# Side-chain swaps in a nanobody modelled against an archaeal Rpp14/Pop5 protein

## Sequences and site

Target, an Rpp14/Pop5 family protein from a Candidatus Bathyarchaeota archaeon: MTHPRKRYLLLELDLDPQEPGDQKIMYTRLIKTLKDLFGEFGLAQIELRSIESKGNLMIVRCRRGREHMVRCAALMLAFMDGKPIKVRTLRVSGTLNSLKRFLNKGSI

Starting nanobody (VHH): QVQLVESGGGLVQPGGRLRLSCAASGFTDDPDEMQWYRQSPGTERELVAAIDIDDGRTDYGDSVKGRFTISRDNAKTTVYLEMNSLKPEDTATYYCSADYDGDEYWGRGTQVTVSS

Predicted structure:
């Protein structure tokens, strides 16, 4: 096989009004949650990468076929270590262009 | 070698309908997304419709929403654009495009003319 295919997830963070989140902190918690749920080997197989963050939105990239693991970890952020936060997956796409079209039409 | 071949364009009266097809070949596996764009002389190319080849999710340009439908066949090698309630402002060259692994591929286009 040549290059592994990639999938992008657009995540919406429902930030706590009393303690506004930093997207870098949320990405770090997502990595930790993935490690807690799937181990170091599972995390390595996901190949998670932070692509872009703006306001309460975050785009991450993973290996195709692993997006369900990322979505699972994102949901668990409400229940795992640290300050609980709800995360919604707004869109999953094989192209960054599709997510950027969504962002340009409706949000920042 | 990747090829996108559009067909189904032509001359149609206002209020009419037309169905465009785009046959894709030469991809190793399915594209990530396929799209229809259109362009009139003197304007920039604009998105008409997009479909995610894996899950079938669609997006539409505001000017065609509710009138046009993008779809794909079961083999995921052909994408269609069903155009209803056509207006003179829909007159344009319609291009099929595909995104595959970060690369963009384009067809040569097919002309659609909506005129009395």
């Amino acid at each position: 096989m040549t290059h592994p295919r990639k999938r992008y997830l657009l995540l919406e963070l429902d930030l706590d009004p009393q303690e506004p989140g930093d997207q870098k902190i949320m990405y770090t918690r997502l990595i930790k949650t993935l490690k807690d749920l799937f181990g170091e080997f599972g995390l390595a197989q996901i190949e998670l990468r932070s692509i872009e963050s703006k306001g309460n939105l975050m785009i991450v990239r993973c290996r195709r076929g692993r997006e369900h693991m990322v979505r699972c970890a994102a949901l668990m952020l409400a229940f795992m270590d640290g300050k609980p936060i709800k995360v919604r997956t707004l869109r999953v796409s094989g192209t960054l262009n599709s997510l950027k079209r969504f962002l340009n039409k409706g949000s920042i | 070698q990747v090829q996108l071949v559009e067909s189904g364009g032509g001359l149609v009266q206002p209020g009419g309908r037309l169905r465009l097809s785009c046959a894709a070949s030469g991809f190793t596996d399915d594209p990530d997304e396929m799209q229809w764009y259109r362009q009139s002389p003197g304007t920039e190319r604009e998105l008409v419709a997009a479909i995610d080849i894996d899950d079938g999710r669609t997006d539409y340009g505001d000017s065609v929403k509710g009138r046009f439908t993008i779809s794909r066949d079961n083999a995921k090698t052909t994408v269609y654009l069903e155009m209803n309630s056509l207006k003179p402002e829909d007159t344009a060259t319609y291009y099929c495009s595909a995104d595959y692994d970060g690369d963009e591929y384009w067809g040569r286009g097919t002309q659609v003319t909506v005129s009395s």

The site on the target comprised Arg5, Lys6 and Arg7 near the N-terminus, Arg64 and Glu67, a strand running into a loop from Arg91 to Thr95, and a helix bearing Ser98, Arg101 and Lys105. The nanobody met it with all three CDR loops and some framework. Residues are numbered sequentially along each chain, not by an antibody scheme.

All structures and binding effects described here were computed rather than measured. Each variant was made from the working design, the best so far, and compared with it.

## CDR1 and CDR2 along the arginines and the strand

Asp55Tyr, in CDR2, was predicted to improve binding. The aspartate had only grazed the target's Arg7 and Val92, whereas the tyrosine hydrogen-bonded to Arg7 and Glu67 and packed against Arg7, Val92 and Ser93. A ring with a polar tip probably suited this mixed surface. Nearby, the nanobody's Asp32 gained a salt bridge to Arg7, while its Asp52 traded one for hydrogen bonds to Ser93 and the Gly94 backbone. This variant became the working design.

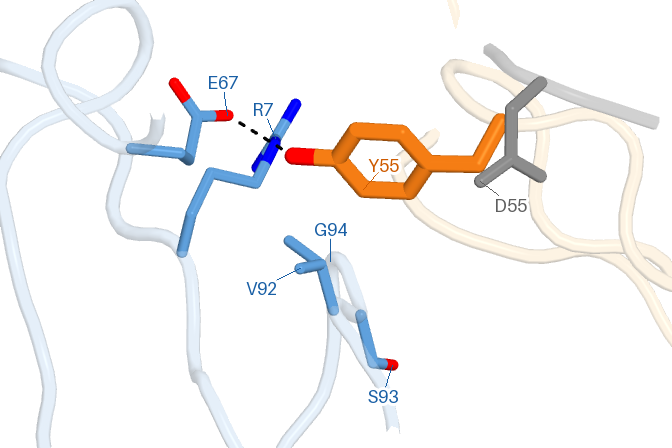
Asp55Tyr beside target Arg7, Glu67, Val92 and Ser93, with the old side chain gray, the new one orange and target residues blue. Here and below, any dashes link polar atoms that lie close in one sampled model; only those that persist from model to model count as bonds in the text.

Asp29Tyr + Asp52Lys came out far behind in the prediction, with no reliable placement on the target. Asp29 in CDR1 had formed salt bridges with Arg5 and Arg64, and Asp52 in CDR2 had hydrogen-bonded to Ser93 and Gly94. The pair removed two negative charges and added a positive one opposite a basic surface, and either swap could have been responsible.

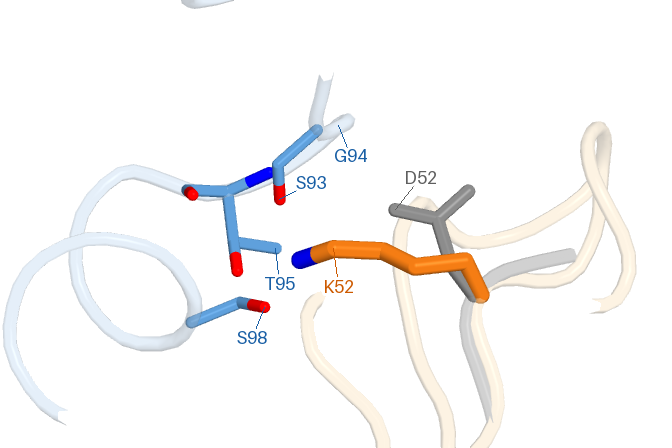
Asp52Lys near target Ser93, Gly94 and Thr95, laid onto the earlier design's pose.

Asp32Leu + Arg57Thr was predicted to be severely damaging, and the modelled complex was too uncertain to interpret. Leucine could not reproduce the salt bridges from CDR1's Asp32 to Arg5 and Arg7. In CDR2, Arg57 had lain against the like-charged Arg91 while hydrogen-bonding to the Val92 backbone. The two effects could not be separated.

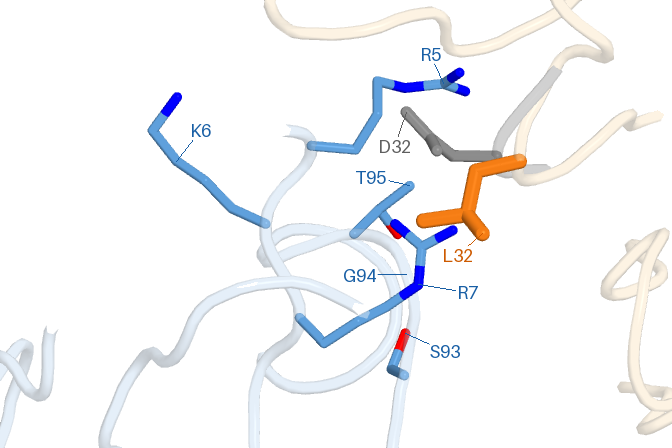
Asp32Leu near target Arg5, Arg7 and Gly94, laid onto the earlier design's pose.

Asp29Asn alone ranked far lower and left the nanobody's position unresolved. Asparagine is nearly the same size as aspartate and can still hydrogen-bond, but it is neutral. The result therefore suggested that the charge itself, paired with the target's Arg5 and Arg64, was what mattered here.

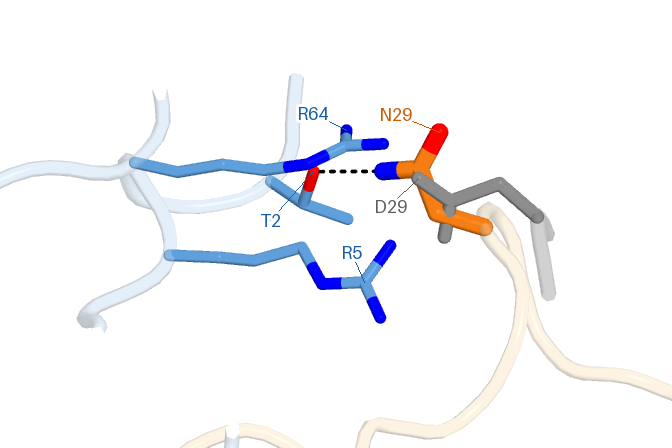
Asp29Asn with target Thr2, Arg5 and Arg64.

Glu33Ile + Asp54Gly was predicted to impair binding greatly, and no dependable complex emerged. Glu33 in CDR1 had paired with Arg101, and Asp54 in CDR2 with Arg7 and Arg64. Losing carboxylates in two parts of the site was a plausible cause, although the share of each was unknown.

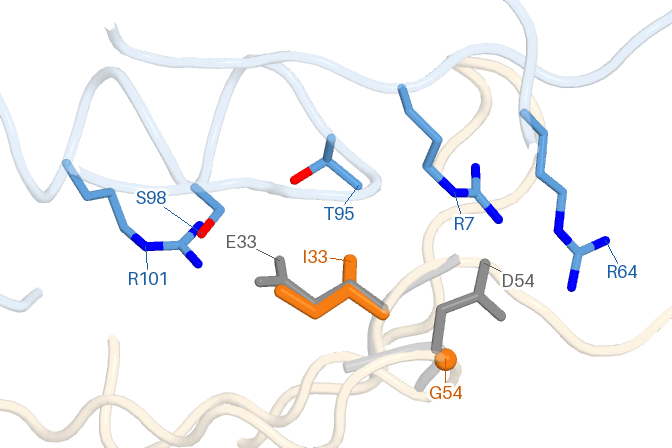
Glu33Ile and Asp54Gly near target Arg7, Arg64 and Arg101, laid onto the earlier design's pose.

Asp52Leu fell far behind in the prediction, without a trustworthy binding geometry. Leucine could not make the aspartate's hydrogen bonds to Ser93 and the Gly94 backbone. It also brought a bulkier, nonpolar group up to the target's main chain, so crowding was a possible explanation.

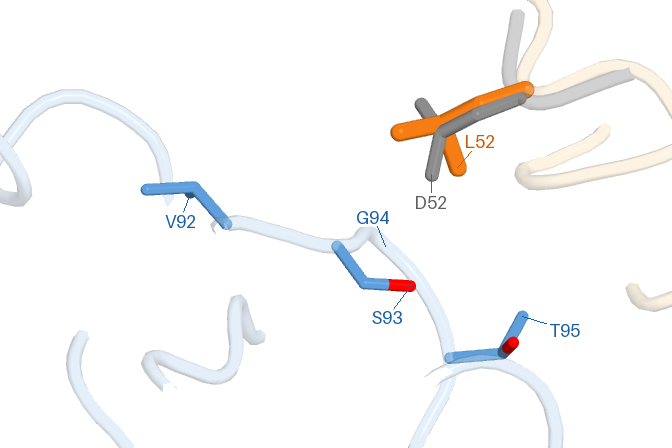
Asp52Leu near target Ser93, Gly94 and Thr95, laid onto the earlier design's pose.

## Around Arg5 and Arg64, and across to Arg91

Asp30Tyr + Tyr100Val was predicted to be tolerated, ranking about level with the working design, which was retained. Position 30 in CDR1 hydrogen-bonded to Arg5 through its backbone, and tyrosine kept that bond. In CDR3, valine made only glancing contact with Arg5, where Tyr100 had packed. The nanobody's Asp29 exchanged its salt bridge to Arg5 for a backbone hydrogen bond, and its Asp54 lost the bridge to Arg64. Neither swapped side chain appeared essential, though opposing effects could have cancelled.

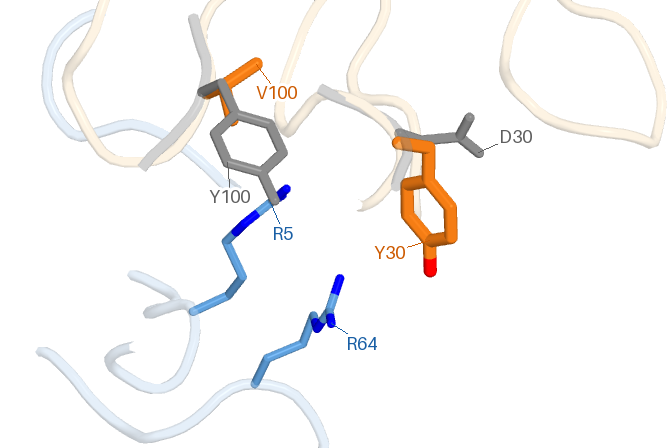
Asp30Tyr and Tyr100Val with target Arg5 and Arg64.

Asp59Trp, in CDR2, was predicted to impair binding. The aspartate's salt bridge to Arg91 gave way to packing of the indole against Arg101, and the nanobody's Arg57 lost its hydrogen bond to the Val92 backbone. Aromatic rings often pack well against arginine, but here that apparently did not repay the lost polar contacts.

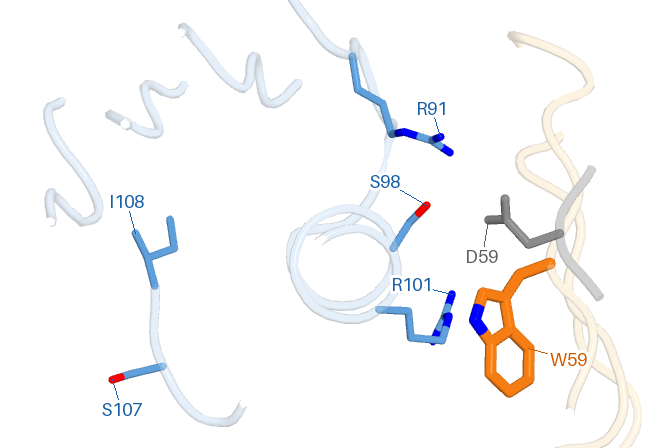
Asp59Trp with target Arg91, Ser98 and Arg101.

Asp30Glu + Asp54Tyr ranked lower. Glu30 kept the backbone bond to Arg5 and reached Arg64 for a new salt bridge, but Tyr54 merely packed against Arg7, where the aspartate had paired with both Arg7 and Arg64. The hydrogen bonds from the nanobody's Asp52 to Ser93 and Gly94 also disappeared, as did that from Tyr55 to Arg7. These CDR2 losses pointed toward position 54, although it was not tested alone.

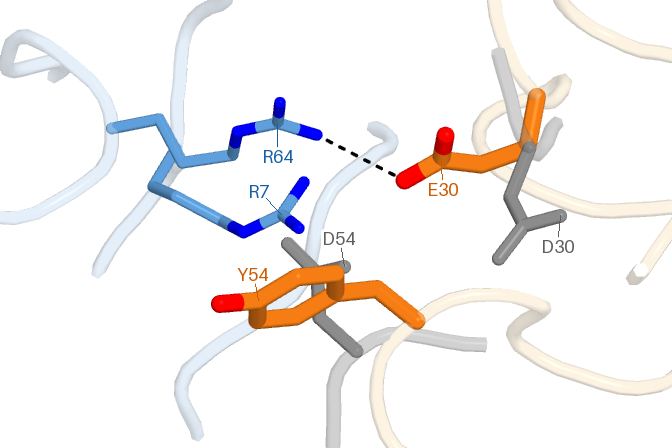
Asp54Tyr and Asp30Glu with target Arg7 and Arg64.

## The Arg91 strand, the adjoining helix and the CDR3 edge

Arg57Asp + Asp99Gln came out ahead in the prediction. Asp57 still lay against the target's Arg91, giving up the bond to the Val92 backbone but ending the close approach of two positive charges. In CDR3, Gln99 scarcely reached Thr95, against which Asp99 had packed; the nanobody's Glu33 now packed there and formed a hydrogen bond. Its Asp52 gained packing against Ser93, while framework Leu47 lost contact with Arg101. Relief of repulsion was a reasonable explanation, though the gain belonged to the pair. Both swaps entered the working design.

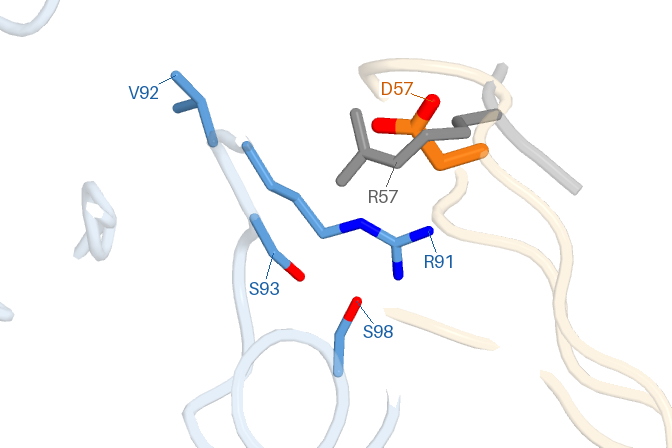
Arg57Asp with target Arg91, Val92, Ser93 and Ser98.

Asp30Glu + Asp59Arg was predicted to be highly damaging, and the nanobody could not be placed with confidence. Position 30 had contributed only its backbone bond to Arg5, whereas Asp59 by now bridged both Arg91 and Arg101. A positive charge between those two target arginines was the likelier source of trouble.

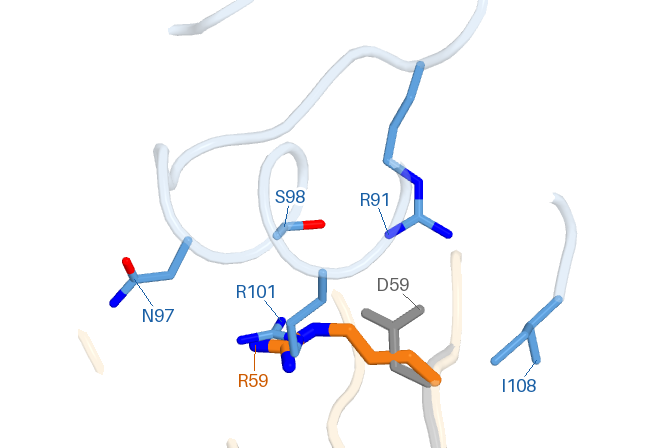
Asp59Arg near target Arg91, Ser98 and Arg101, laid onto the earlier design's pose.

Asp52Tyr + Asp57Val ranked far lower and produced no credible arrangement of the two proteins. Tyrosine put a large ring where Asp52 had fitted against Ser93 and Gly94, and valine removed the negative charge beside Arg91. Crowding, poorer charge matching or both could have contributed.

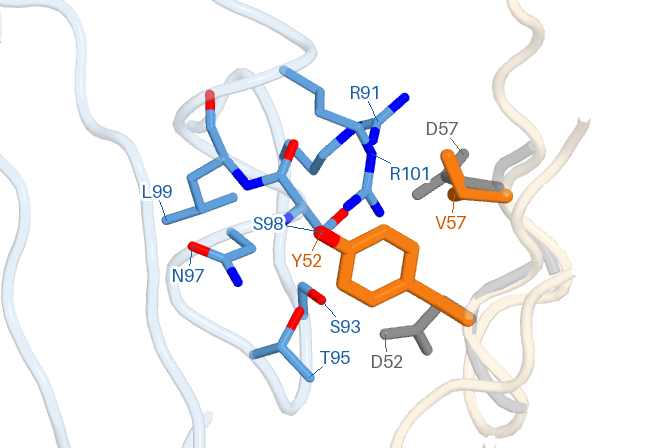
Asp52Tyr and Asp57Val near target Arg91, Ser93 and Thr95, laid onto the earlier design's pose.

Asp52Gly + Asp57Glu was predicted to be advantageous. Gly52 made no consistent contact with the target, but the longer Glu57 packed against both Arg91 and Ser93 and hydrogen-bonded to Ser93, as Asp52 had done before. The backbone of the nanobody's Thr58 also gained a hydrogen bond to Arg91. The aspartate at 52 was thus dispensable in this setting, suggesting that lysine, leucine and tyrosine had been too large there. Glycine may have made room for the glutamate, and the two were carried forward together in the working design.

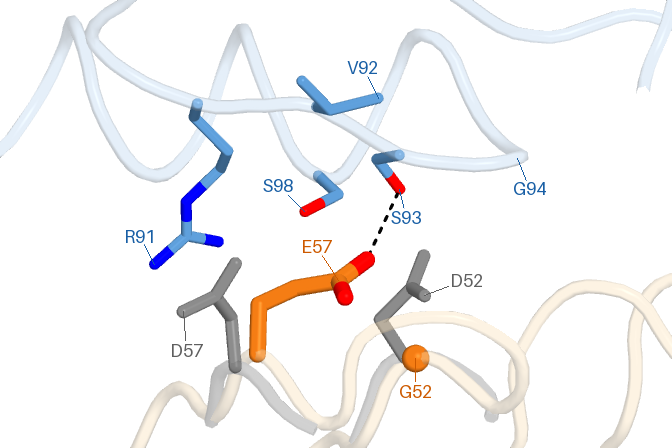
Asp57Glu and Asp52Gly with target Arg91, Val92, Ser93 and Gly94.

With Asp30Glu + Glu57Leu, predicted binding was strongly impaired and the docking became uncertain. The first swap retained the charge at a position that had bound Arg5 through its backbone. The second offered neither a hydrogen bond to Ser93 nor a charge to complement Arg91, making it the more probable cause.

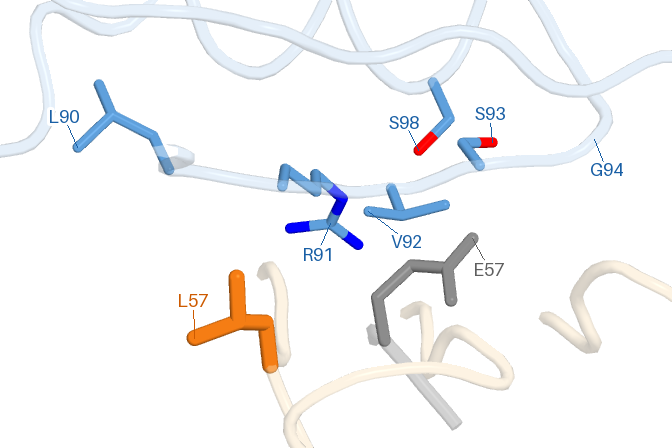
Glu57Leu with target Arg91, Val92 and Ser93.

Glu57Asp + Asp101Gly came out far behind in the prediction. Asp57 formed a salt bridge with Arg91 but no longer reached Ser93. In CDR3, Asp101 had packed against Arg5 and paired with Lys6, whereas glycine only brushed His3 and Arg5. The nanobody's Asp59 also lost its bridge to Arg91, and Tyr55 its packing against Glu67. Aspartate at 57 had served earlier, but alongside Asp52; with Gly52, neither position bonded to Ser93. That gap or the lost CDR3 contacts could have explained the drop.

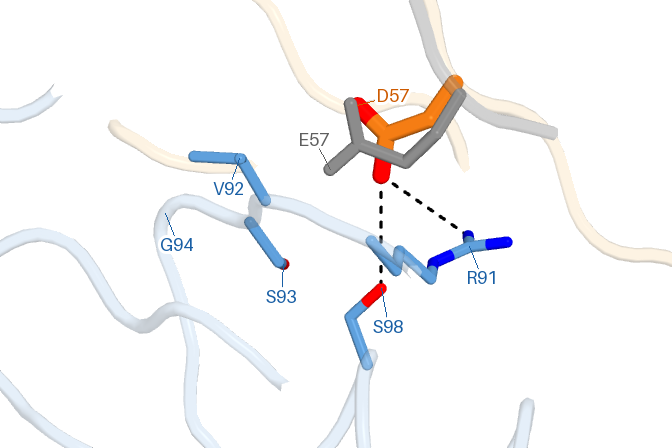
Glu57Asp with target Arg91, Val92 and Ser93.

Asp59Arg + Asp101Gly ranked far lower, with no well-defined complex. The swaps removed the carboxylate that bridged Arg91 and Arg101 and the one that paired with Lys6. Each had already appeared in another strongly disfavored pair, which was consistent with a need for both acids but did not establish either separately.

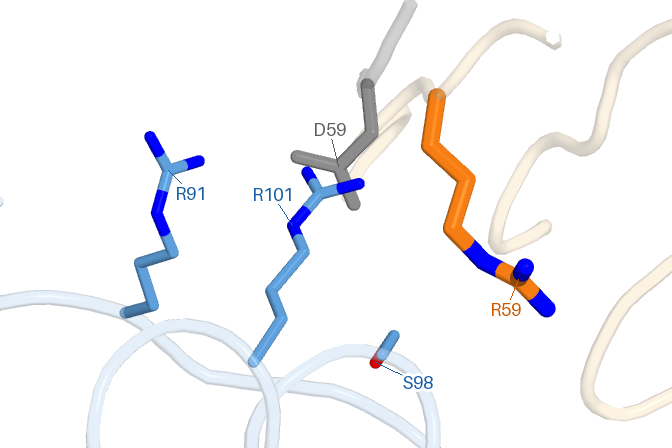
Asp59Arg with target Arg91, Ser98 and Arg101.

Glu33Tyr + Ala50Glu was predicted to be very damaging, leaving the binding mode undetermined. Glu33 had hydrogen-bonded to Thr95 and paired with Arg101, while Ala50 in CDR2 had made only marginal contact with Arg101. Offering an acid from position 50 did not rescue the loss at 33, perhaps because two larger side chains could not be accommodated.

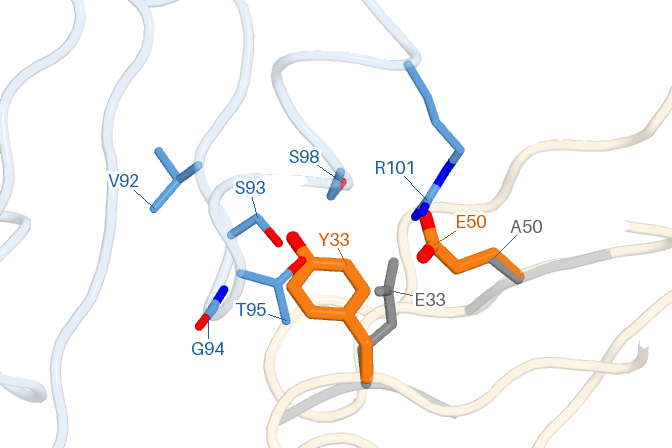
Glu33Tyr and Ala50Glu near target Thr95, Ser98 and Arg101, laid onto the earlier design's pose.

Glu57Gln + Asp59Leu was predicted to impair binding severely, and no convincing fit was found. Glutamine preserved the length and some hydrogen-bonding capacity of the side chain facing Ser93, but the pair neutralized both acids beside Arg91 and removed a salt bridge to Arg101. Similar size was apparently no substitute for charge along this stretch.

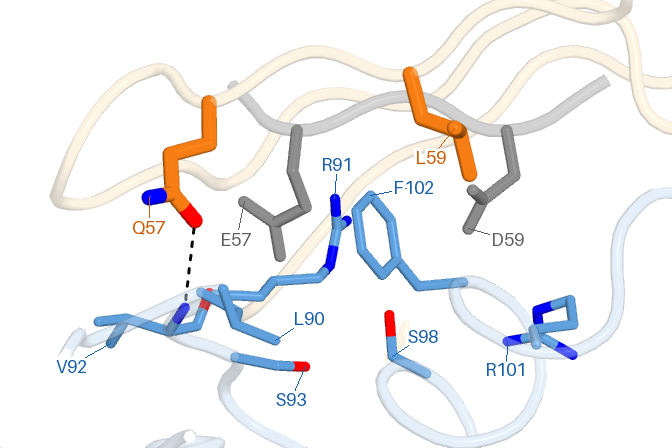
Glu57Gln and Asp59Leu with target Arg91, Ser93 and Arg101.

Asp32His + Asp101Phe ranked far lower, and the nanobody's orientation was poorly defined. Asp32 had bridged Arg5 and Arg7 while packing against Gly94, and Asp101 had paired with Lys6. Two rings in their place probably left these consecutive basic residues of the target short of negative partners.

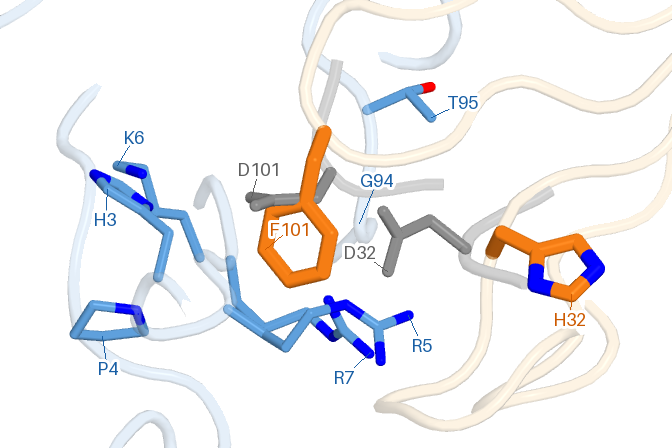
Asp32His and Asp101Phe near target Arg5, Lys6 and Arg7, laid onto the earlier design's pose.

## The complex as a whole

The best design overall came from the Asp52Gly + Asp57Glu variant. Relative to the start, it carried Asp52Gly + Asp55Tyr + Arg57Glu + Asp99Gln and ranked far higher in the prediction, although its modelled interface was only moderately confident.

Final sequence: QVQLVESGGGLVQPGGRLRLSCAASGFTDDPDEMQWYRQSPGTERELVAAIGIDYGETDYGDSVKGRFTISRDNAKTTVYLEMNSLKPEDTATYYCSAQYDGDEYWGRGTQVTVSS

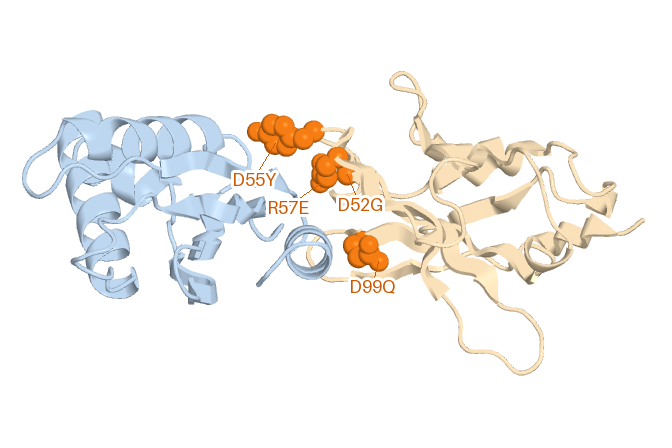
The whole final complex, with the target pale blue, the nanobody pale orange and side chains that differ from the start as orange spheres.

## What the predictions favored at this site

Above all, the predictions favored carboxylates placed against the target's basic residues. The nanobody's Asp29, Asp32 and Asp54 shared Arg5, Arg7 and Arg64, its Asp101 met Lys6, and its Glu33 and Asp59 engaged Arg101, with Asp59 also reaching Arg91. Single swaps supported the acids at 29 and 59 most directly; evidence for the others came from pairs.

Along the strand, the favored arrangement was tyrosine at 55, packed against Glu67 and Val92, and glutamate at 57, long enough to lie against Arg91 and bond to Ser93, together with glycine at 52. Position 30, which bound through its backbone, and position 100 appeared more permissive. The contribution of Gln99 was unresolved.

The changes to avoid, by these predictions, were bulky side chains at 52, positive charges facing Arg91 or Arg101, and neutral replacements for the bridging acids, even a close mimic such as asparagine at 29. An added ring came out ahead where it replaced an aspartate that had been making little contact, and behind where it displaced one that paired with arginines.